# Substitutions in a nanobody against a polymerase beta nucleotidyltransferase domain-containing protein

The target is a polymerase beta nucleotidyltransferase domain-containing protein from unclassified Bdellovibrionales, possibly a single domain of it.

Target sequence: MKTIYLNDAQKKIVLEILTRHFPNQKYFIFGSRATGKKLKPFSDLDIAIQSTTRLNDPSLAKASEDFSASDLPFKVDLVDLDSISPEFISNIKSDLILLTETTPTNPSR

Starting nanobody, numbered sequentially along the chain: QVQLQESGGGLVQAGGSLRLSCAASGNISSIKAMGWYRQAPGKEREFVAAITKFGTTEYADSVKGRFTISRDNAKNTVYLQMNSLKPEDTAVYYCASDSPDYWGQGTQVTVSS

Computed backbone of the complex, before any changes:
């Protein structure tokens, strides 16, 4: 079972913002906080959102503003999974971890 | 871009105290958090403590109760008060932030028994 490199309080903040802006969608973590490889101090959190319809720029921008104003100690990068290039998808797909309330956390930072 | 400058490291006997400082300068308005990591010889870098711009703190389990992180927003400076130091606290301590330049040059802390 794959874990994500966040603590429980951080996961709660992330899910609160995601569910408010993108209800009933799937959220995936990728990058260093999914793999644990090359984690840097305060590494960004990379999130891919999979929806039944293409996300629009205003909804992504509003969510990004809430992440920026939040008490998370890092920046959050959001991408629409259905709008990124096939090459980018192939580079990250093995690292994608579904983010839910039950996804295990590893607070090692 | 952001510049981080650590100070306050040195040699101290076990049970002693040190206070580290990290001053931030440059484009600091977007910083959400600052903190400390450390790396001992032959080991991976590990998280020590962090403080957000809203004052929420976090500590590694190994330092809870002994180390205190604080900040002075007027000086854009974060402090790490290290008490009850142990030889296993010996490491290079790095200041870091969530900006693109996420750690400084480091300051050596050596705790002798």
């Amino acid at each position: 079972m794959k874990t994500i490199y966040l603590n429980d309080a951080q996961k709660k903040i992330v899910l609160e913002i995601l569910t408010r802006h993108f209800p009933n969608q799937k959220y995936f973590i990728f990058g260093s906080r999914a793999t644990g490889k090359k984690l840097k101090p305060f590494s960004d959190l990379d999130i891919a959102i999979q929806s039944t319809t293409r996300l629009n720029d205003p909804s992504l921008a509003k969510a990004s503003e809430d992440f920026s104003a939040s008490d998370l100690p890092f920046k959050v990068d959001l991408v629409d999974l259905d709008s990124i290039s096939p090459e980018f998808i192939s580079n990250i797909k093995s690292d994608l971890i579904l983010l839910t309330e039950t996804t295990p956390t590893n607070p090692s930072r | 871009q952001v510049q981080l400058q650590e100070s306050g490291g040195g040699l101290v006997q076990a049970g002693g105290s040190l206070r580290l400082s990290c001053a931030a300068s440059g484009n600091i308005s977007s910083i959400k958090a600052m903190g400390w990591y450390r790396q001992a010889p032959g080991k991976e870098r590990e998280f020590v403590a962090a403080i957000t711009k809203f004052g929420t703190t976090e500590y590694a389990d190994s330092v809870k109760g002994r180390f205190t992180i604080s900040r002075d927003n007027a000086k854009n400076t974060v402090y790490l008060q290290m008490n009850s130091l142990k030889p296993e606290d010996t490491a290079v301590y790095y200041c870091a932030s969530d900006s693109p330049d996420y750690w400084g040059q480091g300051t050596q802390v050596t705790v002798s028994s």

Every structure and outcome here comes from a computer prediction, and none has been confirmed by experiment.

## P100D

What happens when the binder's P100, in CDR3, becomes aspartate? The mutant is predicted to bind more tightly and becomes the current lead. Neither residue keeps a lasting contact with the target, and the binder's E58 loses its salt bridge to target R109, so the contacts do not explain the gain. Added loop flexibility or negative charge may contribute.

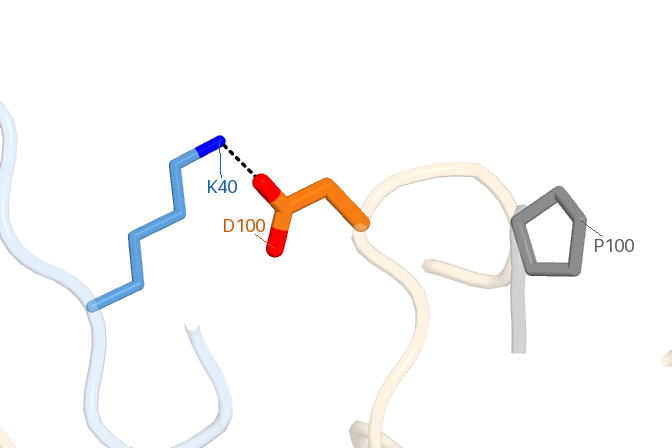
P100D near target K40, with the old binder laid onto the new pose, the old side chain in gray, the new one in orange and target residues in blue. Here and below, any dashes link polar atoms that lie close in one sampled model; the text counts only contacts that most of the models share.

## K32L and D100E

How does leucine at CDR1 position 32 fare alongside glutamate at 100? The calculation strongly disfavors the pair. K32 hydrogen-bonds to the target backbone at F67, S68, S70 and L72, where a helix gives way to a loop. Leucine cannot donate such bonds and simply rests against target P73 and F74. E100 makes no lasting contact, and the binder's D98 loses a salt bridge to target K75. The missing bonds are a plausible cause, though D100E may share the blame.

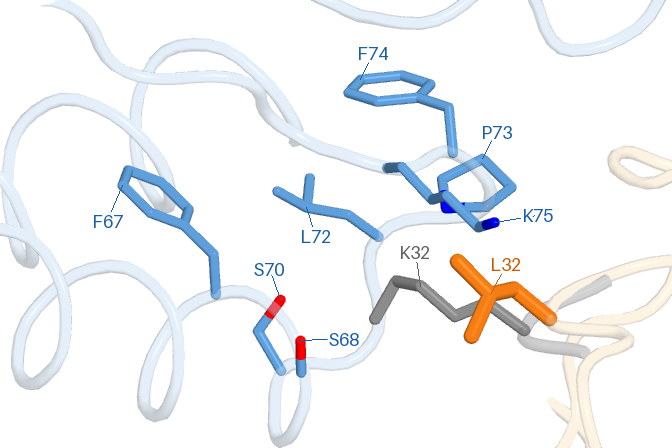
K32L with target F67, S68, S70 and L72 through K75.

## K32R and K53R

Does it matter if the lysines at 32 and CDR2 position 53 become arginines? This mutant comes out ahead in the prediction and takes over as the current lead. R32 gives up the lysine's backbone bonds and lies along target P73, F74 and K75. R53 keeps its bond to the backbone of target S68 and adds S70, as arginine's broad, donor-rich tip allows. The binder's D101 gains a salt bridge to target K40, while D98 loses its bridge to K75. Neither substitution can be credited alone.

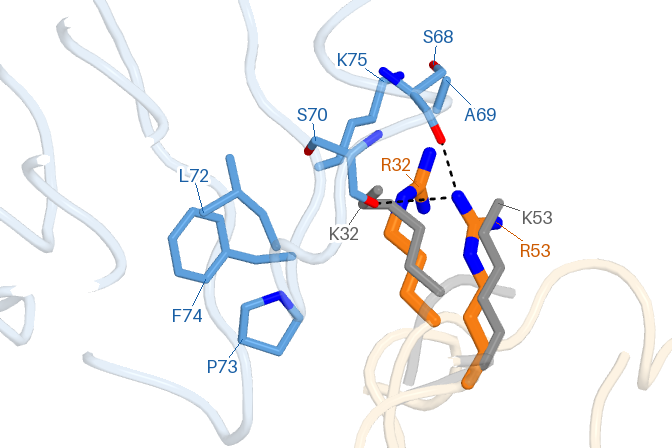
K32R and K53R with target S68 through S70 and L72 through K75.

## A33V

What does valine do in place of CDR1's A33? It is predicted to impair binding severely. Both residues touch target F42 and P73, but with valine the binder's D98 loses contact with F42, and R32 trades its contact with K75 for a backbone bond to S68. The branched side chain probably crowds a snug site and shifts its neighbors.

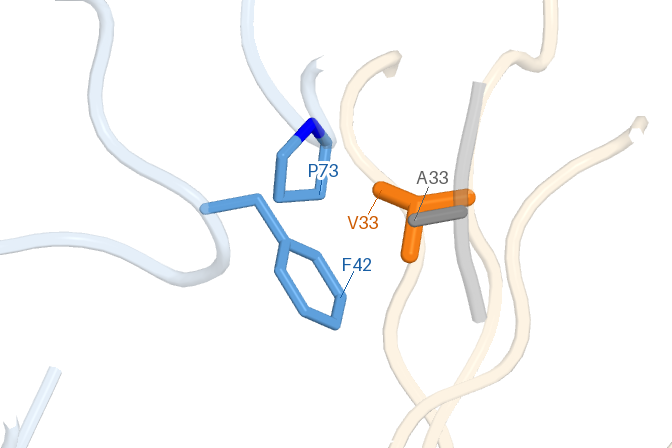
A33V with target F42 and P73.

## R32K and D98E

Suppose lysine returns to 32 while CDR3's D98 lengthens to glutamate? The mutant falls far behind in the prediction. K32 recovers its backbone bonds, and E98 still touches target F42. However, the binder's A96 and W103 lose target P41, and the bridge from D101 to target K40 disappears. Since lysine served in earlier leads, the longer acid is a suspect, but it is not tested alone.

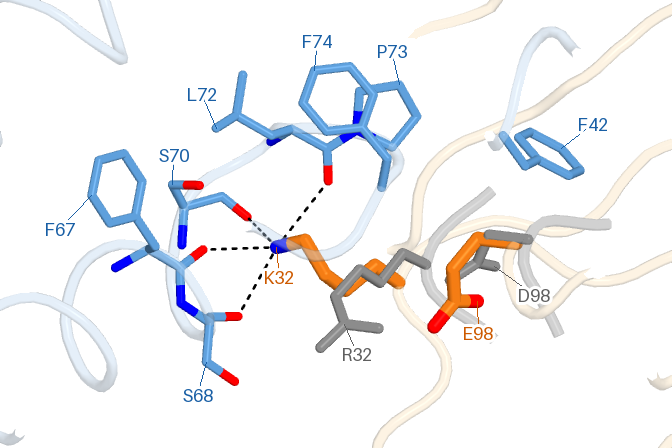
R32K and D98E with target F42, F67, S68, S70 and L72 through F74.

## F54L

What if CDR2's F54 becomes leucine? Predicted binding is weaker. The ring lies against target S70 and D71, whereas leucine touches only D71, with an added hydrogen bond from its own backbone. A broad, flat side chain may cover this loop better.

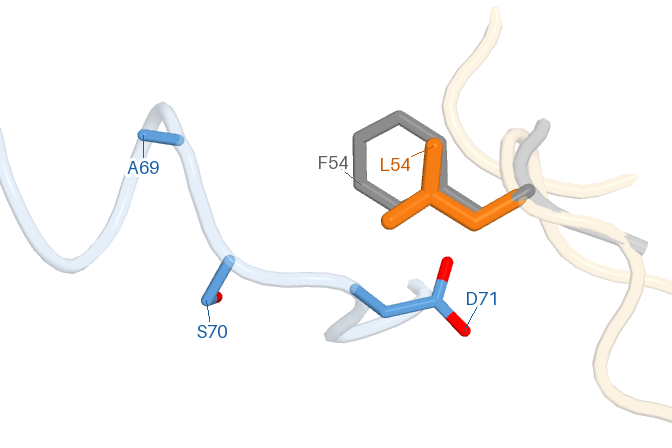
F54L with target A69, S70 and D71.

## I28T and T52K

How do threonine at CDR1 position 28 and lysine at CDR2 position 52 perform? Together they are predicted to improve binding, and the mutant becomes the current lead. T52 already hydrogen-bonds to target D71. The longer, positive K52 forms a salt bridge with that acid, bonds to its backbone and reaches P73. The binder's R32 also gains backbone bonds to target F67, S68 and S70. Position 28 makes no lasting contact either way, so T52K is the likelier contributor, although it is not isolated.

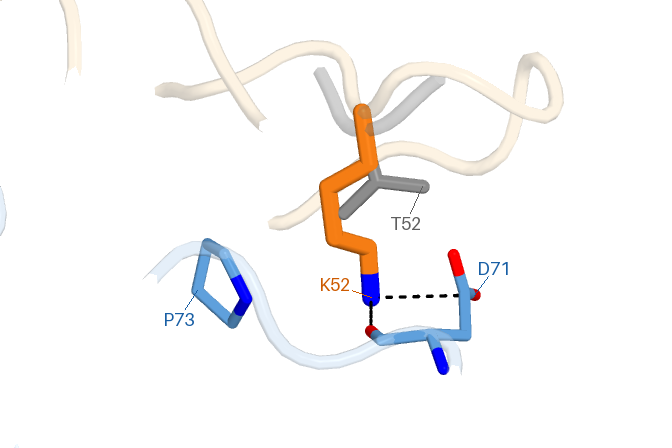
T52K with target D71 and P73.

## T56I and Y102N

What follows from isoleucine at CDR2 position 56 and asparagine at CDR3 position 102? The calculation heavily disfavors them and cannot place the binder reliably, so the new contacts are unknown. Isoleucine lacks the hydroxyl through which T56 bonds to target D71, while the replaced Y102 only grazes target P41. Losing that bond may matter more.

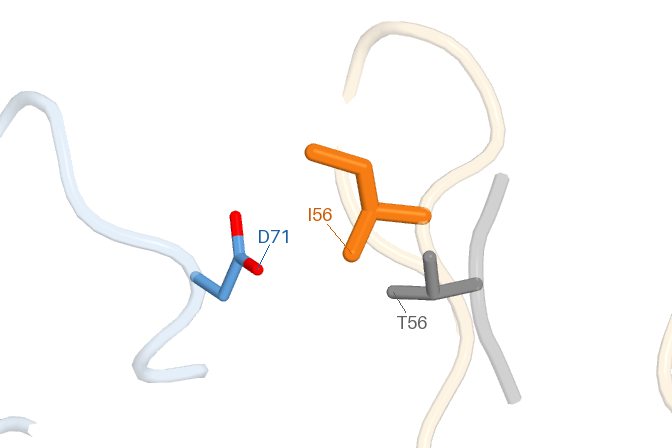
T56I with target D71.

## G35F

What about phenylalanine in place of CDR1's G35? The mutant is predicted to bind far more weakly, with no dependable binding arrangement. G35 just brushes target F42. Having no side chain, it probably leaves room that a bulky ring would block.

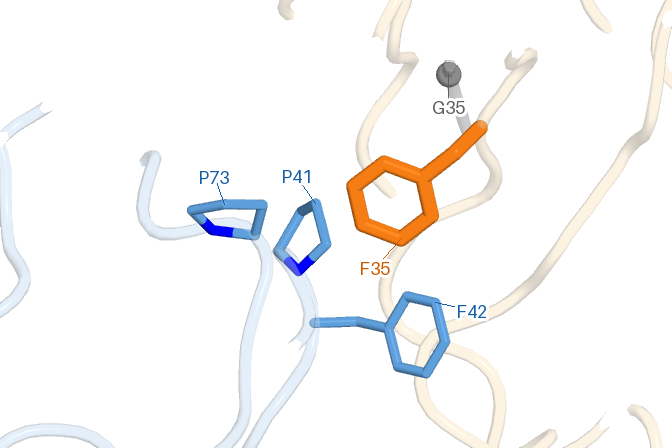
G35F with target P41, F42 and P73.

## R32L and K52T

Where does leucine at 32 leave the binder if 52 reverts to threonine? It comes out behind in the prediction. L32 lies against target P73, F74 and K75 but makes none of arginine's backbone bonds. T52 hydrogen-bonds to target D71 without the salt bridge or the reach to P73. The binder's framework Y37 also loses target F42 and R109 while regaining P41. Both lost positive groups plausibly contribute.

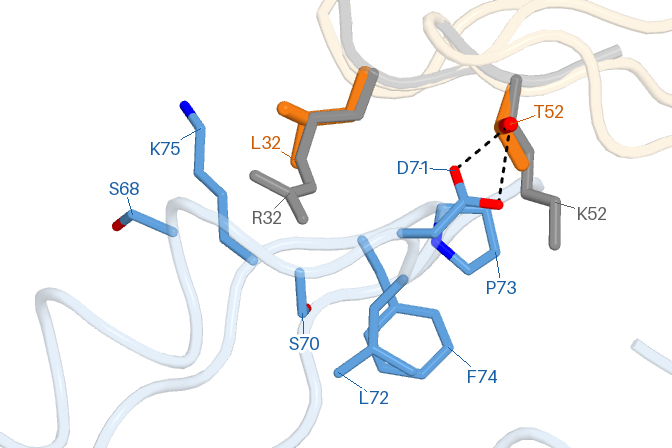
R32L and K52T with target S68 and S70 through K75.

## R32G and T56A

What happens when 32 shrinks to glycine and 56 to alanine? Predicted binding is greatly impaired, and the binder's position becomes uncertain. Glycine cannot replace arginine's reach to the target backbone, and alanine has no hydroxyl for target D71. Either loss could be responsible.

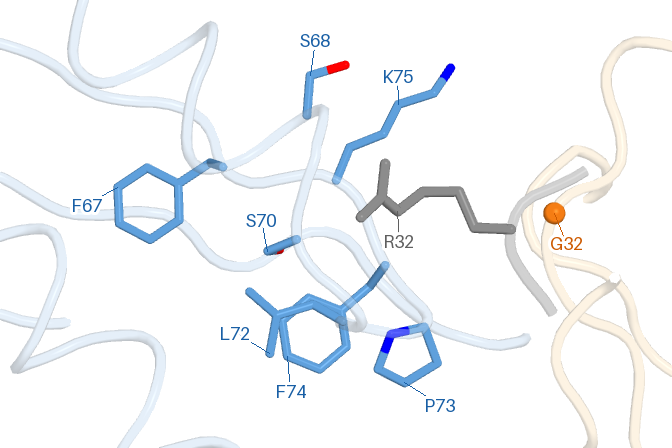
R32G, laid onto the earlier design's pose, with target F67, S68, S70 and L72 through K75.

## T56V and Y102D

How does valine at 56 do with aspartate at 102? The mutant lands far behind in the prediction, without a trustworthy complex. Valine matches threonine's shape but cannot hydrogen-bond to target D71, which hints that the hydroxyl matters. Yet the binder's Y102 is also replaced, removing a ring near target P41.

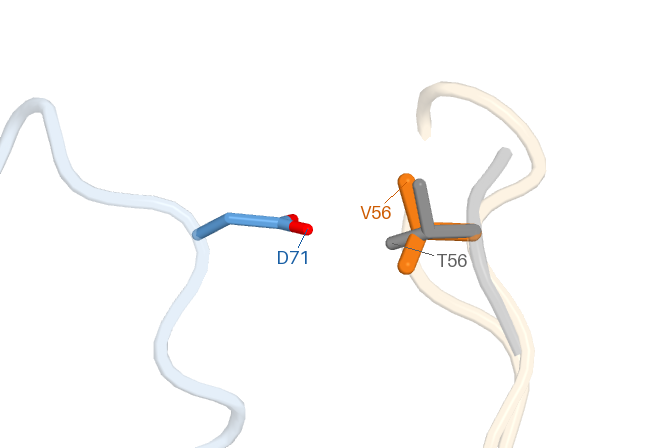
T56V, laid onto the earlier design's pose, with target D71.

## F54I and D100N

What do isoleucine at 54 and asparagine at 100 bring? The pair is strongly disfavored by the calculation, which finds no reliable fit. Isoleucine removes the ring from target D71, as leucine did. Asparagine neutralizes D100, which in the current lead touches target P41. Their effects cannot be separated.

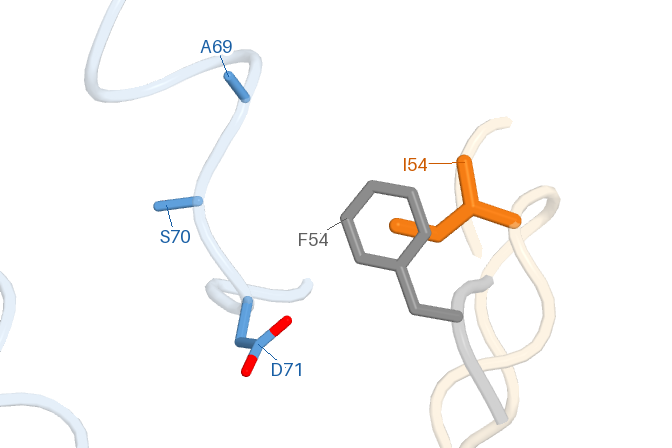
F54I with target A69, S70 and D71.

## R32N and D100E

Suppose 32 becomes asparagine and 100 glutamate? Much weaker binding is predicted, and the docking is unresolved. Asparagine can donate hydrogen bonds, but it is neutral and probably too short to span the target backbone from F67 to F74 as R32 does. Glutamate keeps the charge near target P41 but adds length.

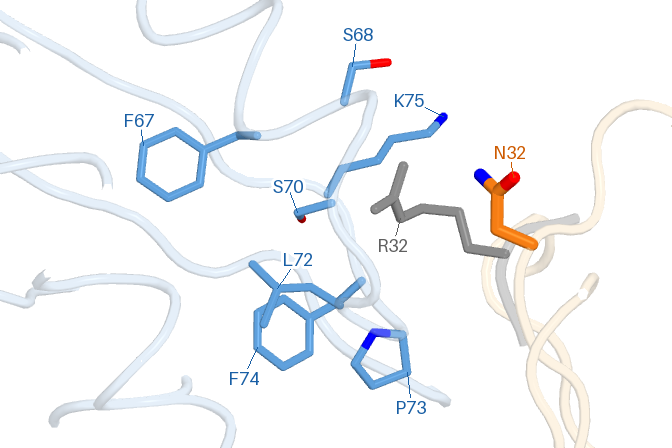
R32N, laid onto the earlier design's pose, with target F67, S68, S70 and L72 through K75.

## A96K and Y102Q

What comes of lysine at 96 and glutamine at 102, both in CDR3? They are predicted to impair binding sharply, leaving the binder's placement in doubt. A96 sits against target P41 and F42, a nonpolar patch that seems ill suited to a long, charged side chain. Losing the tyrosine near P41 may add to the cost.

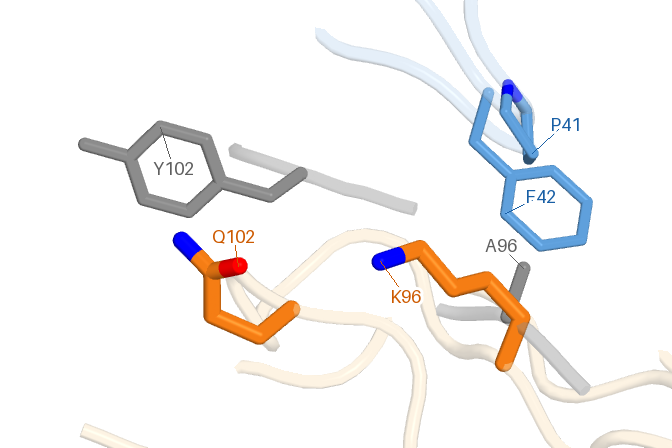
A96K and Y102Q with target P41 and F42.

## S97W

How does tryptophan fare in place of CDR3's S97? It trails by a wide margin in the prediction, and no credible complex emerges. Serine only skims target P41 and F42. So large a ring may clash there or reshape the binder's loop.

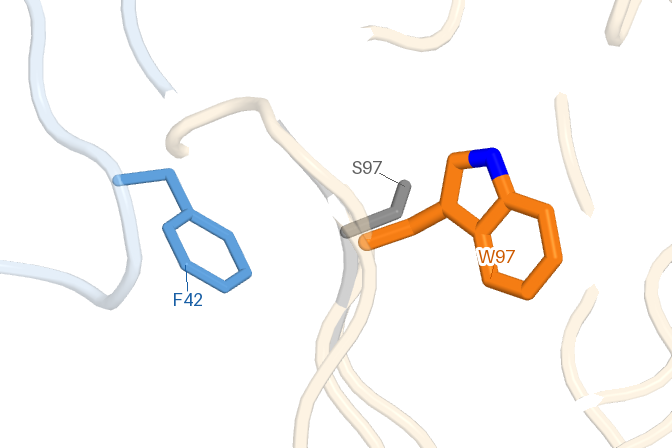
S97W with target F42.

## F54S and D98M

What if 54 becomes serine and 98 methionine? The calculation disfavors this mutant greatly and cannot settle its position. Serine gives up the ring's cover of target D71. Methionine might seem suited to target F42, which D98 touches, but the short acid may help shape CDR3.

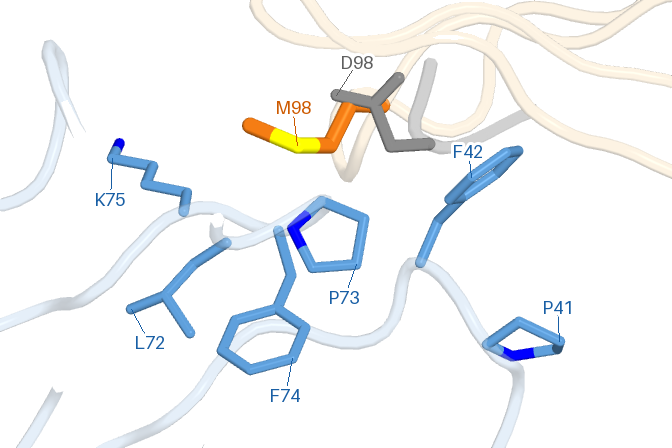
D98M with target P41, F42 and L72 through K75.

## R32D and S97G

What do aspartate at 32 and glycine at 97 do? The mutant is predicted to bind far more weakly, in no well-defined orientation. Aspartate brings negative charge to the target backbone oxygens that accept bonds from R32, which should be repulsive. Glycine may also loosen CDR3 beside target F42.

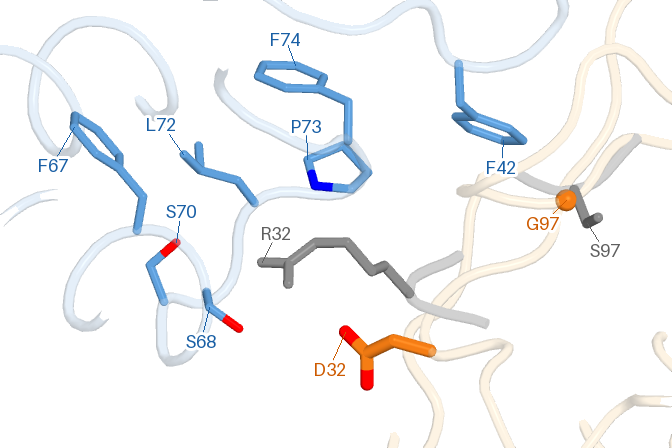
R32D and S97G, laid onto the earlier design's pose, with target F42, F67, S68, S70 and L72 through F74.

## R53Q and S97V

How do glutamine at 53 and valine at 97 compare with the current lead? They come out far behind in the prediction, with the binding geometry uncertain. Glutamine is shorter than arginine and neutral, so it may not sustain the backbone bonds to target S68 and S70. Valine adds branching and removes a hydroxyl near target P41 and F42.

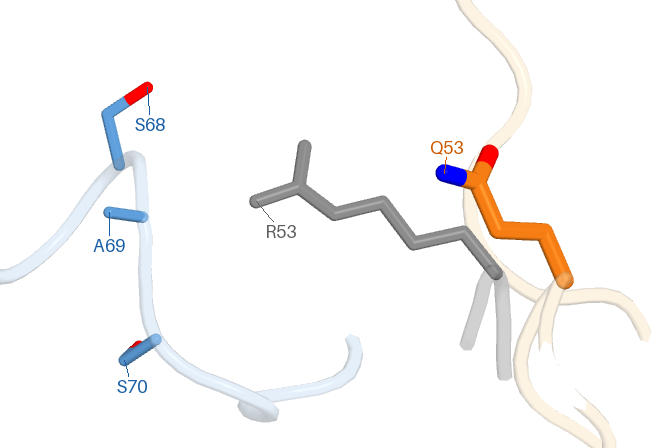
R53Q, laid onto the earlier design's pose, with target S68, A69 and S70.

## What the target wants from a binder

The best design carries I28T, K32R, T52K, K53R and P100D. It is predicted to bind far more tightly than the starting nanobody, with a confidently modelled interface.

Final sequence: QVQLQESGGGLVQAGGSLRLSCAASGNTSSIRAMGWYRQAPGKEREFVAAIKRFGTTEYADSVKGRFTISRDNAKNTVYLQMNSLKPEDTAVYYCASDSDDYWGQGTQVTVSS

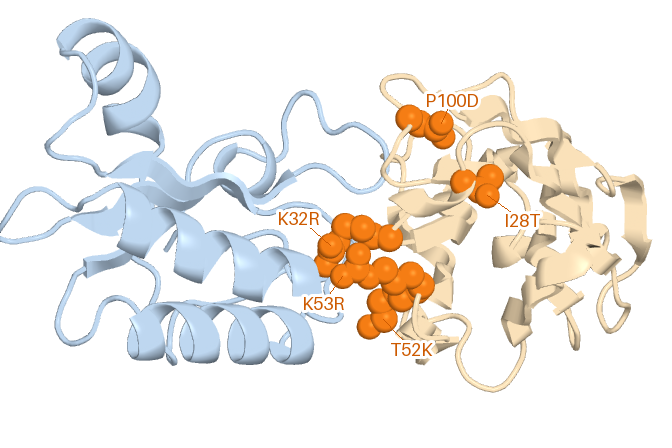
The final complex, with the target in pale blue, the binder in pale orange and the side chains that differ from the start as orange spheres.

Along the target's F67 to F74 stretch, the predictions favor long, positive hydrogen-bond donors, with the binder's R32 and R53 reaching the backbone. Target D71 is best served by a lysine at 52, an aromatic ring at 54 and a hydroxyl at 56.

Around target P41 and F42, they favor keeping the binder's A33, G35, A96 and S97 small, with aspartates at 98 and 100 and D101 paired with target K40. The framework completes the interface: Y37 meets target F42, W103 meets L39 through P41, and E44 forms a salt bridge with R109.

The calculation disfavors added bulk near target F42, nonpolar, short or acidic residues at binder position 32, and loss of the ring at 54 or the hydroxyl at 56. Every mutant replacing Y102 also falls behind. The evidence is clearest at 33, 35, 54, 97 and 100, where substitutions are tested singly, and the other preferences are inferred from pairs and contacts.